Student: The target is a His/Gly/Thr/Pro-type tRNA ligase C-terminal domain-containing protein from Gammaproteobacteria: GSMERFIGILIENFAGHFPFWFAPKQVVICPITSEADDYGLEVLAACRKAGLRADADLRNEKISYKVREHSLGKVPVILAVGKKE

The starting nanobody, numbered sequentially, is: QVQLVESGGGLVQAGDSLRVSCAGSGFKFGLYAMGWFRQAPGKEREFVASIDEDGGTEYADSVRGRFTISRDNAESMMYLQMNSLKPEDTAVYYCAASQIQRGNLRPEENYKYWGQGTQVTVSS

This is the structural model for those sequences.
């Protein structure tokens, strides 16, 4: 499906990017609202199936705060996701 | 809306077994790590057991070997089988859904959704 295609494109875009491939946490999924929590976890599962070291941040914090915190933690890919419609 | 509803609590004798259940609704149950916590009168709520989305489990030392956590994702249910119950196990038992999927599932601050609790009373 479209999620698998997106993940494949992500992997291709980071081919040869050594800091990405050596990062202990490569991707963090940040749902924008709690309504996106289920979709965020679906994306997480797909990332892990593709062999990526990934996590999700479902905390009740503003999306800008979550993105900033993970950027400061040197996570190379941070995905802000809305609910799937 | 997300709901977690515990059931199966009651009054039992020391040494008995009891199974408590947690029904989840309003979310895709199988995507979440889940946990059981308990709170005895006058004490802080404490971790009892957790089960991740892949079925991996962890237990507090005080219950290891006596309690078994399990889940049925098709029915959106989580269970806690409590064997060899002691008076010290008397508490309100809460189910909870985690806001993290990797890392430490013991701290209650890593859980986002909570049930109302079910009372378990173990008499000597």
């Amino acid at each position: 499906g479209s999620m698998e295609r997106f993940i494949g494109i992500l992997i291709e875009n980071f081919a040869g990017h050594f800091p990405f491939w050596f990062a202990p946490k490569q991707v963090v999924i940040c749902p924008i609202t709690s309504e996106a929590d289920d979709y965020g976890l679906e994306v997480l599962a797909a990332c892990r199936k593709a062999g990526l070291r990934a996590d999700a941040d479902l905390r009740n914090e503003k999306i800008s705060y979550k993105v900033r915190e993970h950027s400061l933690g040197k996570v190379p890919v941070i995905l802000a996701v809305g609910k799937k419609e | 809306q997300v709901q977690l509803v515990e059931s199966g609590g009651g009054l039992v004798q020391a040494g008995d077994s009891l199974r408590v259940s947690c029904a989840g609704s309003g979310f895709k149950f199988g995507l979440y790590a889940m946990g059981w916590f308990r709170q005895a009168p006058g004490k802080e709520r404490e971790f009892v057991a957790s089960i991740d989305e892949d079925g991996g489990t962890e237990y507090a030392d005080s219950v290891r070997g006596r309690f078994t956590i399990s889940r049925d994702n098709a029915e959106s249910m989580m269970y806690l089988q409590m064997n060899s119950l002691k008076p010290e196990d008397t508490a309100v038992y809460y189910c909870a859904a985690s806001q993290i999927q990797r890392g430490n599932l013991r701290p209650e601050e890593n859980y986002k959704y909570w049930g109302q609790g079910t009372q378990v009373t173990v008499s000597s």

Tutor: All structures and outcomes here are computed predictions, not laboratory measurements.

Student: The binder's Tyr32, in CDR1, hydrogen-bonds to the target's Asp38 and rests against Leu41. Is Y32K tolerated without loss of affinity?

Tutor: No, predicted affinity falls, with no reliable pose. Lysine could pair with aspartate, but probably cannot replace the ring's packing.

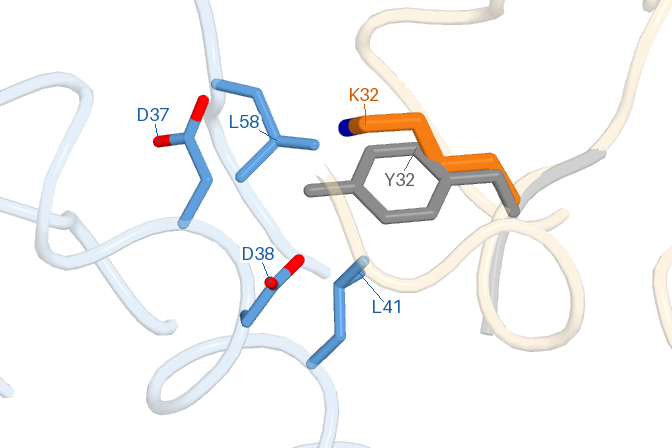
Y32K near the target's Asp38 and Leu41, with the old side chain gray, the new one orange and target residues blue. The close-ups each come from a single predicted structure, whose polar contacts are dashed; only those that persist from model to model count as bonds in the text.

Student: Gln99, in CDR3, lies against the target's Leu58 and Arg59. True or false: Q99F would cost some binding.

Tutor: True, predicted binding weakens and the pose becomes uncertain. The ring may be too bulky here.

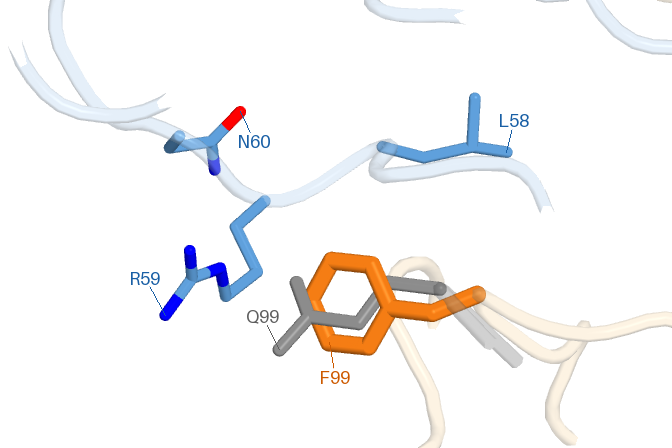
Q99F near the target's Leu58 and Arg59.

Student: Is Y32T, replacing the tyrosine that meets the target's Asp38 and Leu41, harmful or helpful?

Tutor: Harmful, as modelled, with no dependable pose. Threonine keeps a hydroxyl but probably lacks the reach.

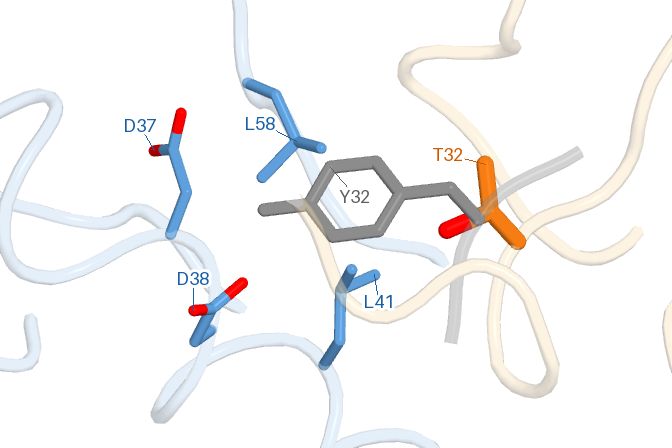
Y32T near the target's Asp38 and Leu41.

Student: Leu31, in CDR1, also touches the target's Asp38 and Leu41. Is L31G tolerated?

Tutor: No, expected affinity drops, and the binder cannot be placed confidently. Glycine removes the side chain and may loosen the loop.

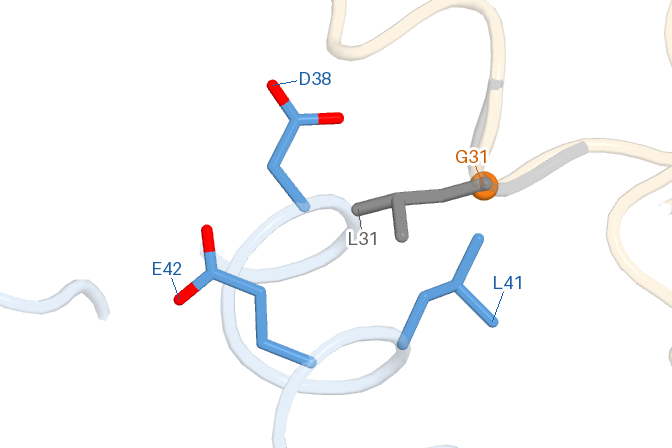
L31G overlaid on the earlier pose, near the target's Asp38 and Leu41.

Student: Lys28 salt-bridges to the target's Glu42 and meets Asp38 through packing and a backbone hydrogen bond. Arg102 lies against the target's like-charged Arg48. True or false: K28R+R102D would cost binding.

Tutor: True, in the prediction. Relieving repulsion looks attractive, but no clear pose remains to explain the loss or blame either mutation.

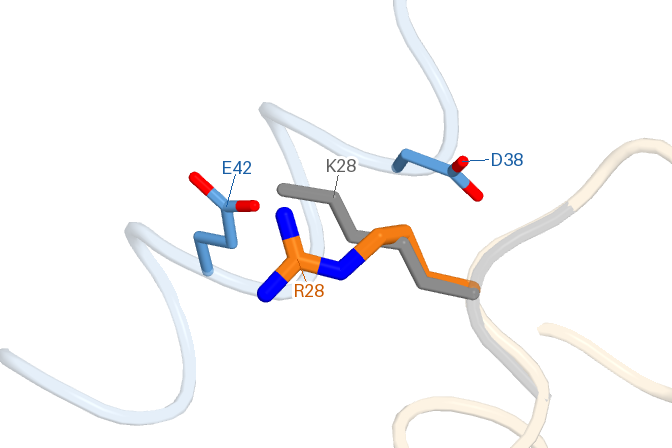
K28R overlaid on the earlier pose, near the target's Asp38 and Glu42.

Student: Phe27 only grazes the target's Asp38, while Tyr32 bonds to it and touches Leu41. Is F27W+Y32W harmful or helpful?

Tutor: Neither; it is predicted to be roughly neutral and is not kept. Trp27 makes no lasting contact, and Leu31 loses touch with the target's Asp38. Trp32 hydrogen-bonds to that aspartate and packs against Asp37, Leu41 and Leu58. Like tyrosine, it offers a ring with a hydrogen-bond donor, which may be why it fits.

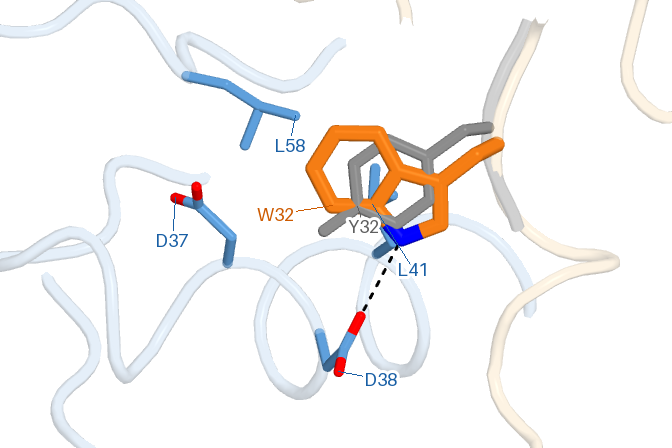
Y32W near the target's Asp37, Asp38, Leu41 and Leu58.

Student: Leu31 and Tyr32 both contact the target's Asp38 and Leu41. Is L31F+Y32Q tolerated?

Tutor: No, computed affinity declines, without a trustworthy pose. Losing the ring at 32 could be enough, so Phe31 cannot be judged separately.

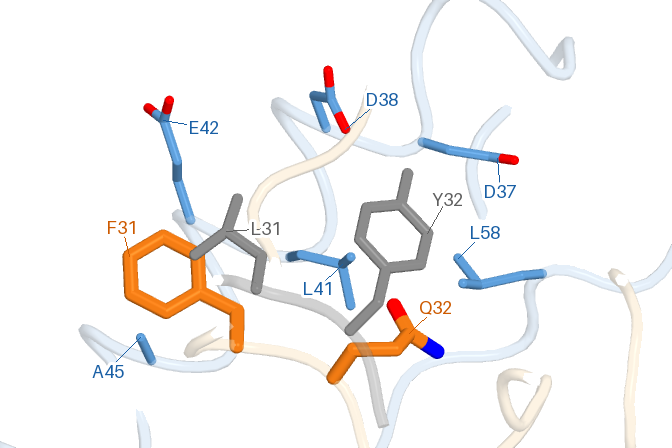
L31F+Y32Q near the target's Asp38, Leu41 and Ala45.

Student: True or false: Y32E, changing the ring beside the target's Asp38 and Leu41, would cost binding.

Tutor: True, weaker binding is predicted, with an unresolved pose. Glutamate loses the ring and probably repels the target's Asp37 and Asp38.

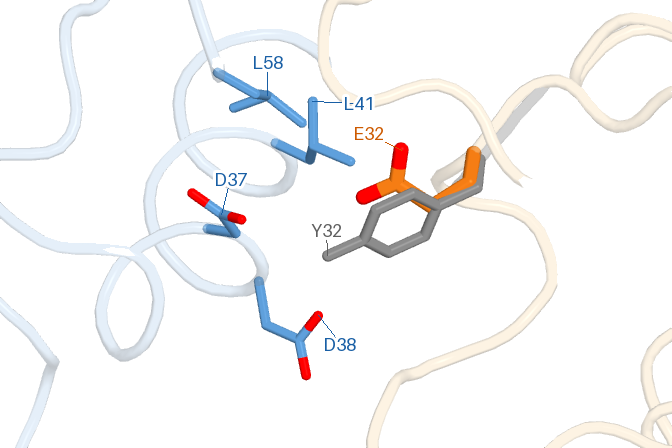
Y32E overlaid on the earlier pose, near the target's Asp37, Asp38 and Leu41.

Student: Y32D+R102V changes that same tyrosine and the arginine against the target's Arg48. Harmful or helpful?

Tutor: Predicted harmful, with no convincing pose. Aspartate probably shares glutamate's problems, leaving the effect of Val102 unknown.

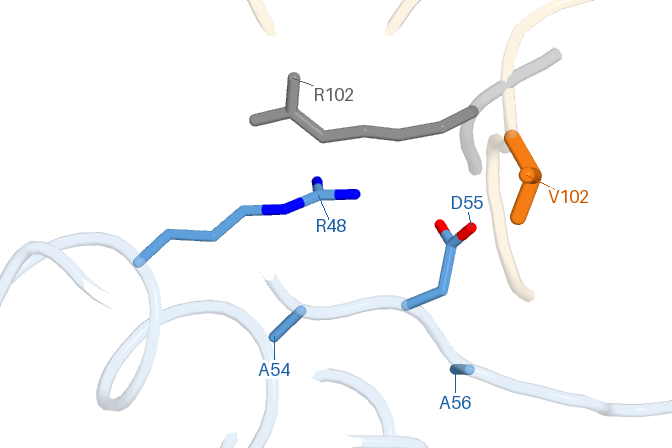
R102V overlaid on the earlier pose, near the target's Arg48 and Asp55.

Student: Is L31R tolerated, where leucine touches the target's Asp38 and Leu41?

Tutor: No, modelled affinity falls and the placement is uncertain. Despite nearby acids, this spot may prefer a nonpolar side chain.

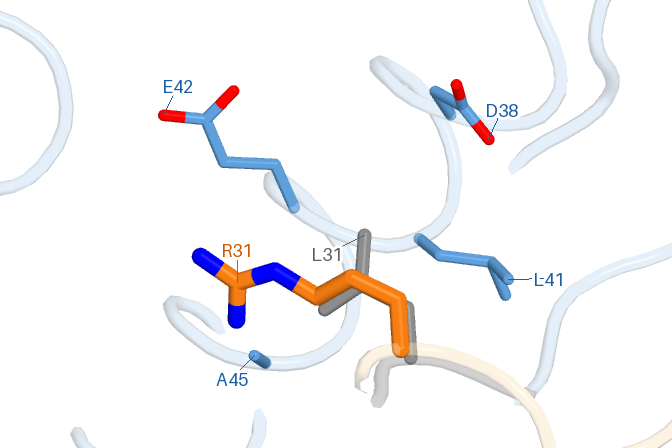
L31R near the target's Asp38, Leu41 and Glu42.

Student: Tyr113, in CDR3, hydrogen-bonds to the target's Asp37. True or false: Y113F would cost binding.

Tutor: True, predicted binding suffers and no firm pose emerges. Only the hydroxyl is removed, suggesting that its bond matters.

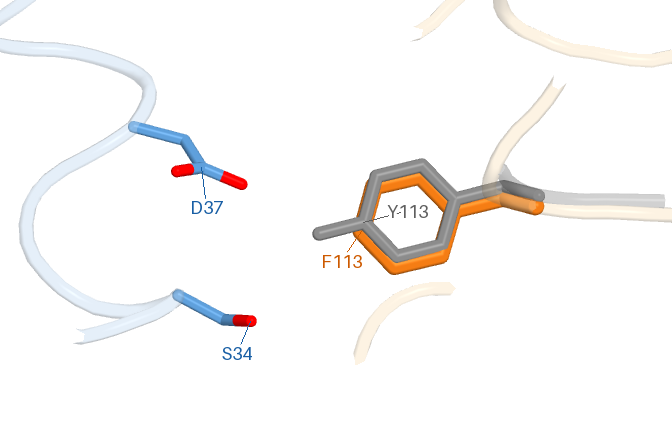
Y113F near the target's Ser34 and Asp37.

Student: Ile100, in CDR3, makes no consistent target contact. Is I100F harmful or helpful?

Tutor: Helpful, by a large predicted margin, making this the best design so far. Phe100 packs against the target's Asp57 and Arg59, while the backbones of the binder's Gln101 and Arg102 gain hydrogen bonds to Asp55. The ring probably reaches a surface that isoleucine misses, settling CDR3 against the target.

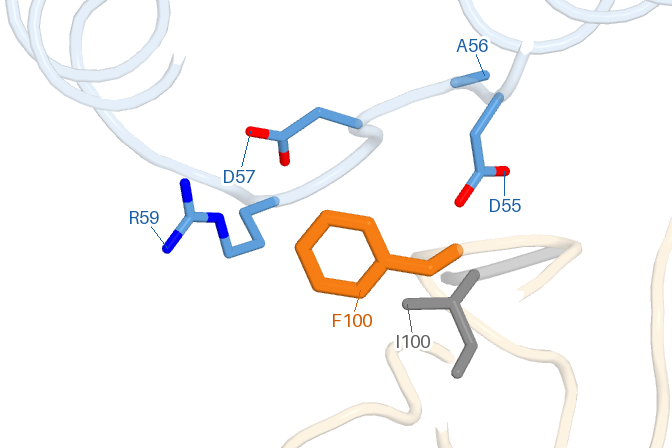
I100F near the target's Asp55, Asp57 and Arg59.

Student: With Phe100 carried forward, Tyr32 bonds to the target's Asp38 and touches Leu41 and Leu58. Is Y32F tolerated?

Tutor: No, predicted affinity drops sharply, with no reliable pose. A ring alone seems insufficient; the hydroxyl apparently matters in this design.

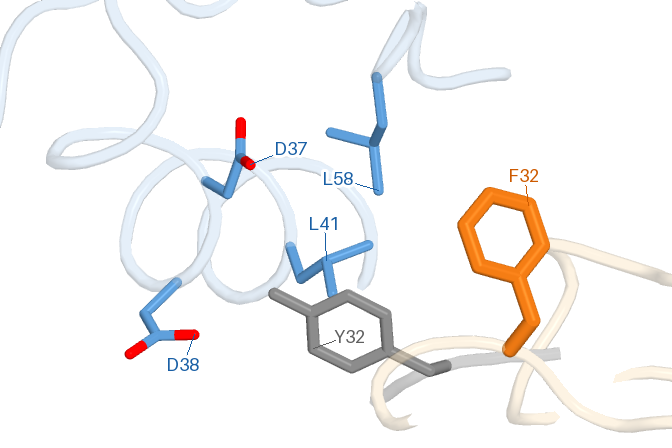
Y32F near the target's Asp38, Leu41 and Leu58.

Student: F27Y+Y32R changes that tyrosine and the phenylalanine brushing the target's Asp38. True or false: it would cost binding.

Tutor: True, the computed loss is large and the pose uncertain. As with lysine, positive charge may not make up for the ring at 32, though Tyr27 could contribute.

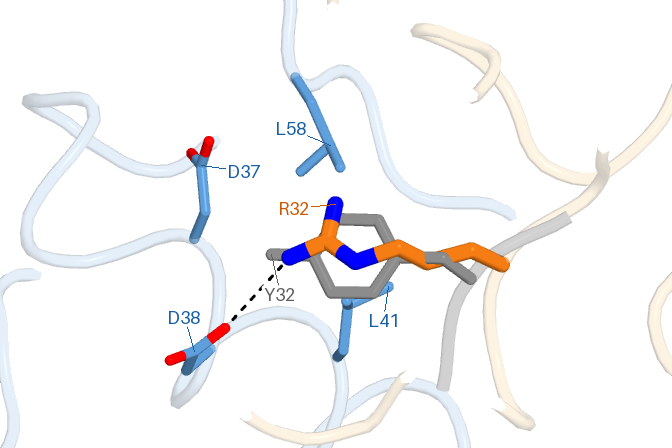
Y32R near the target's Asp37, Asp38 and Leu41.

Student: Lys112, in CDR3, salt-bridges to the target's Asp37, hydrogen-bonds to Ser34, Asn60 and the Leu58 backbone, and packs against Leu58. Is K112M harmful or helpful?

Tutor: Very harmful, as modelled, leaving no dependable pose. Methionine has similar length but lacks the charged amine that probably ties these partners together.

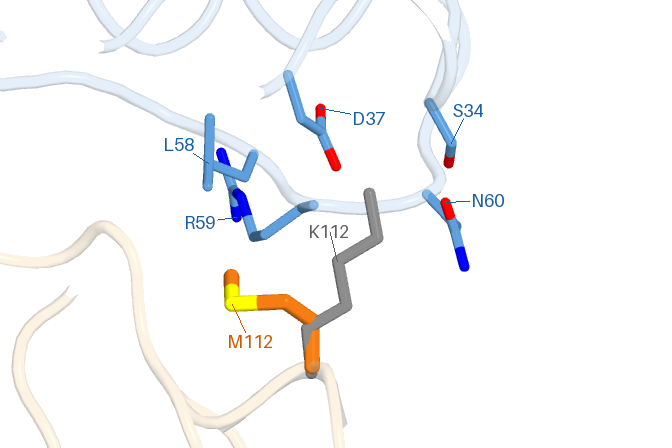
K112M overlaid on the earlier pose, near the target's Ser34, Asp37, Leu58 and Asn60.

Student: Phe27 skims the target's Asp38. Gln99 touches Leu58 and Arg59, with a backbone-to-backbone hydrogen bond to Leu58. Is F27N+Q99A tolerated?

Tutor: Yes, and predicted affinity even improves, so this becomes the best design so far. Ala99 keeps all those contacts, suggesting that the long side chain is dispensable. Asn27 has no steady partner. The binder's Gln1 gains packing against the target's Ser34 and Glu35 and a backbone bond to Asp38, while Lys28 loses its own bond there. Neither mutation can be credited alone.

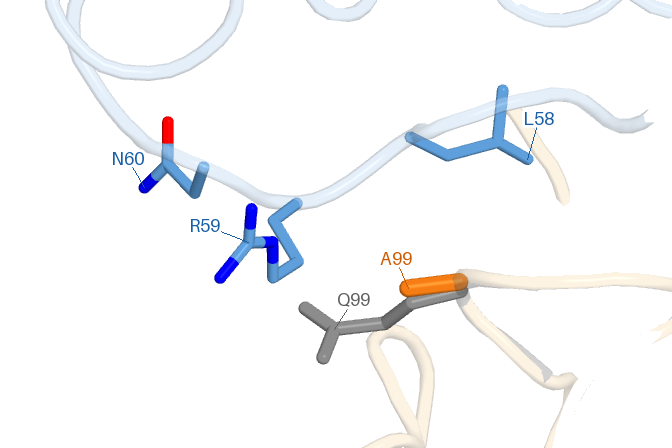
Q99A near the target's Leu58 and Arg59.

Student: In that design, Phe100 touches the target's Asp57 and Arg59, while Gln101 touches Leu41 and Leu44 and bonds through its backbone to Asp55. True or false: F100I+Q101L would cost binding.

Tutor: True, predicted binding falls steeply. Ile100 just brushes the target's Ala56, and Leu101 retains only Leu44. The binder's Gln1 loses the target's Glu35, and its Asp54 loses a salt bridge to Arg48. Undoing the earlier gain from Phe100 is a likely cause, though Leu101 may add to it.

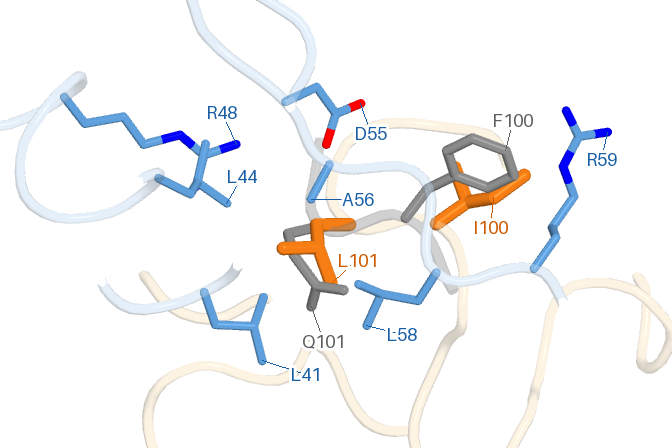
F100I+Q101L near the target's Leu44, Ala56 and Arg59.

Student: Back in the best design so far, Lys28 touches the target's Asp38 and salt-bridges to Glu42, while Leu31 touches Leu41 and Glu42. Is K28H+L31M harmful or helpful?

Tutor: Predicted helpful, and both mutations are kept. His28 packs against the target's Asp38 and Leu41, and Met31 against Leu41, Leu44 and Ala45. The binder's Asn27 now touches and hydrogen-bonds to Asp38, and Gln101 bonds to the Ala56 backbone. The Lys28 and Asp54 salt bridges disappear, as do Tyr32's bond to Asp38 and Gln1's contact with Glu35. Better coverage of the helix's nonpolar face may outweigh these losses, though the two mutations cannot be separated.

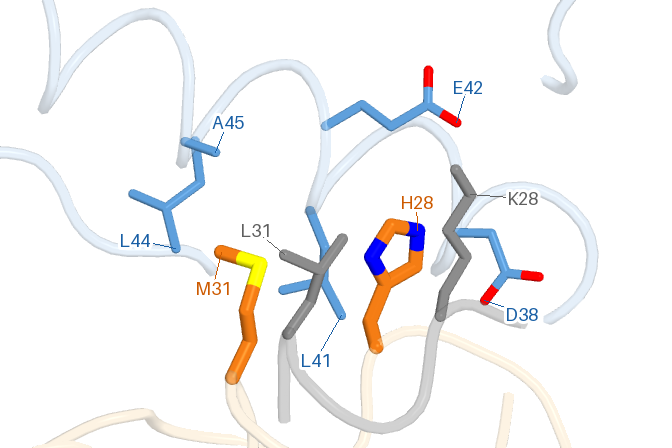
K28H+L31M near the target's Asp38, Leu41, Leu44 and Ala45.

Student: Which design is best overall?

Tutor: The one carrying F27N+K28H+L31M+Q99A+I100F, with a confidently modelled interface and far better predicted binding than the start: QVQLVESGGGLVQAGDSLRVSCAGSGNHFGMYAMGWFRQAPGKEREFVASIDEDGGTEYADSVRGRFTISRDNAESMMYLQMNSLKPEDTAVYYCAASAFQRGNLRPEENYKYWGQGTQVTVSS

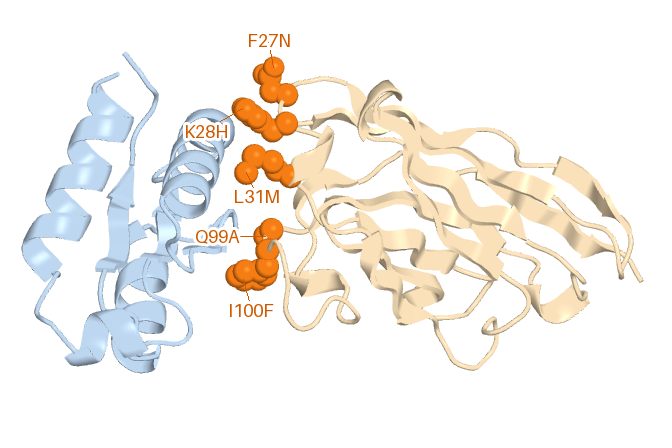
The final complex, with the target pale blue, the binder pale orange and side chains that differ from the start as orange spheres.

Student: What does this target want from a binder?

Tutor: The predictions favor a CDR3 with an aromatic ring at 100 against the target's Asp57 and Arg59, the clearest single gain. They favor Lys112 and the hydroxyl of Tyr113 facing the target's Asp37. At 99, where the backbone bonds to the target's Leu58, alanine suffices and phenylalanine is best avoided.

In CDR1, they favor a flexible nonpolar residue at 31, over the target's Leu41, Leu44 and Ala45, rather than glycine or arginine. Asn27 and His28 fit beside the target's Asp38, although each arrives with another mutation. Position 32 appears to want a ring bearing a polar group, tyrosine or tryptophan, even though the final design lacks its hydrogen bond. Avoid small or charged residues there, and do not assume that an acidic neighbor makes positive charge an improvement.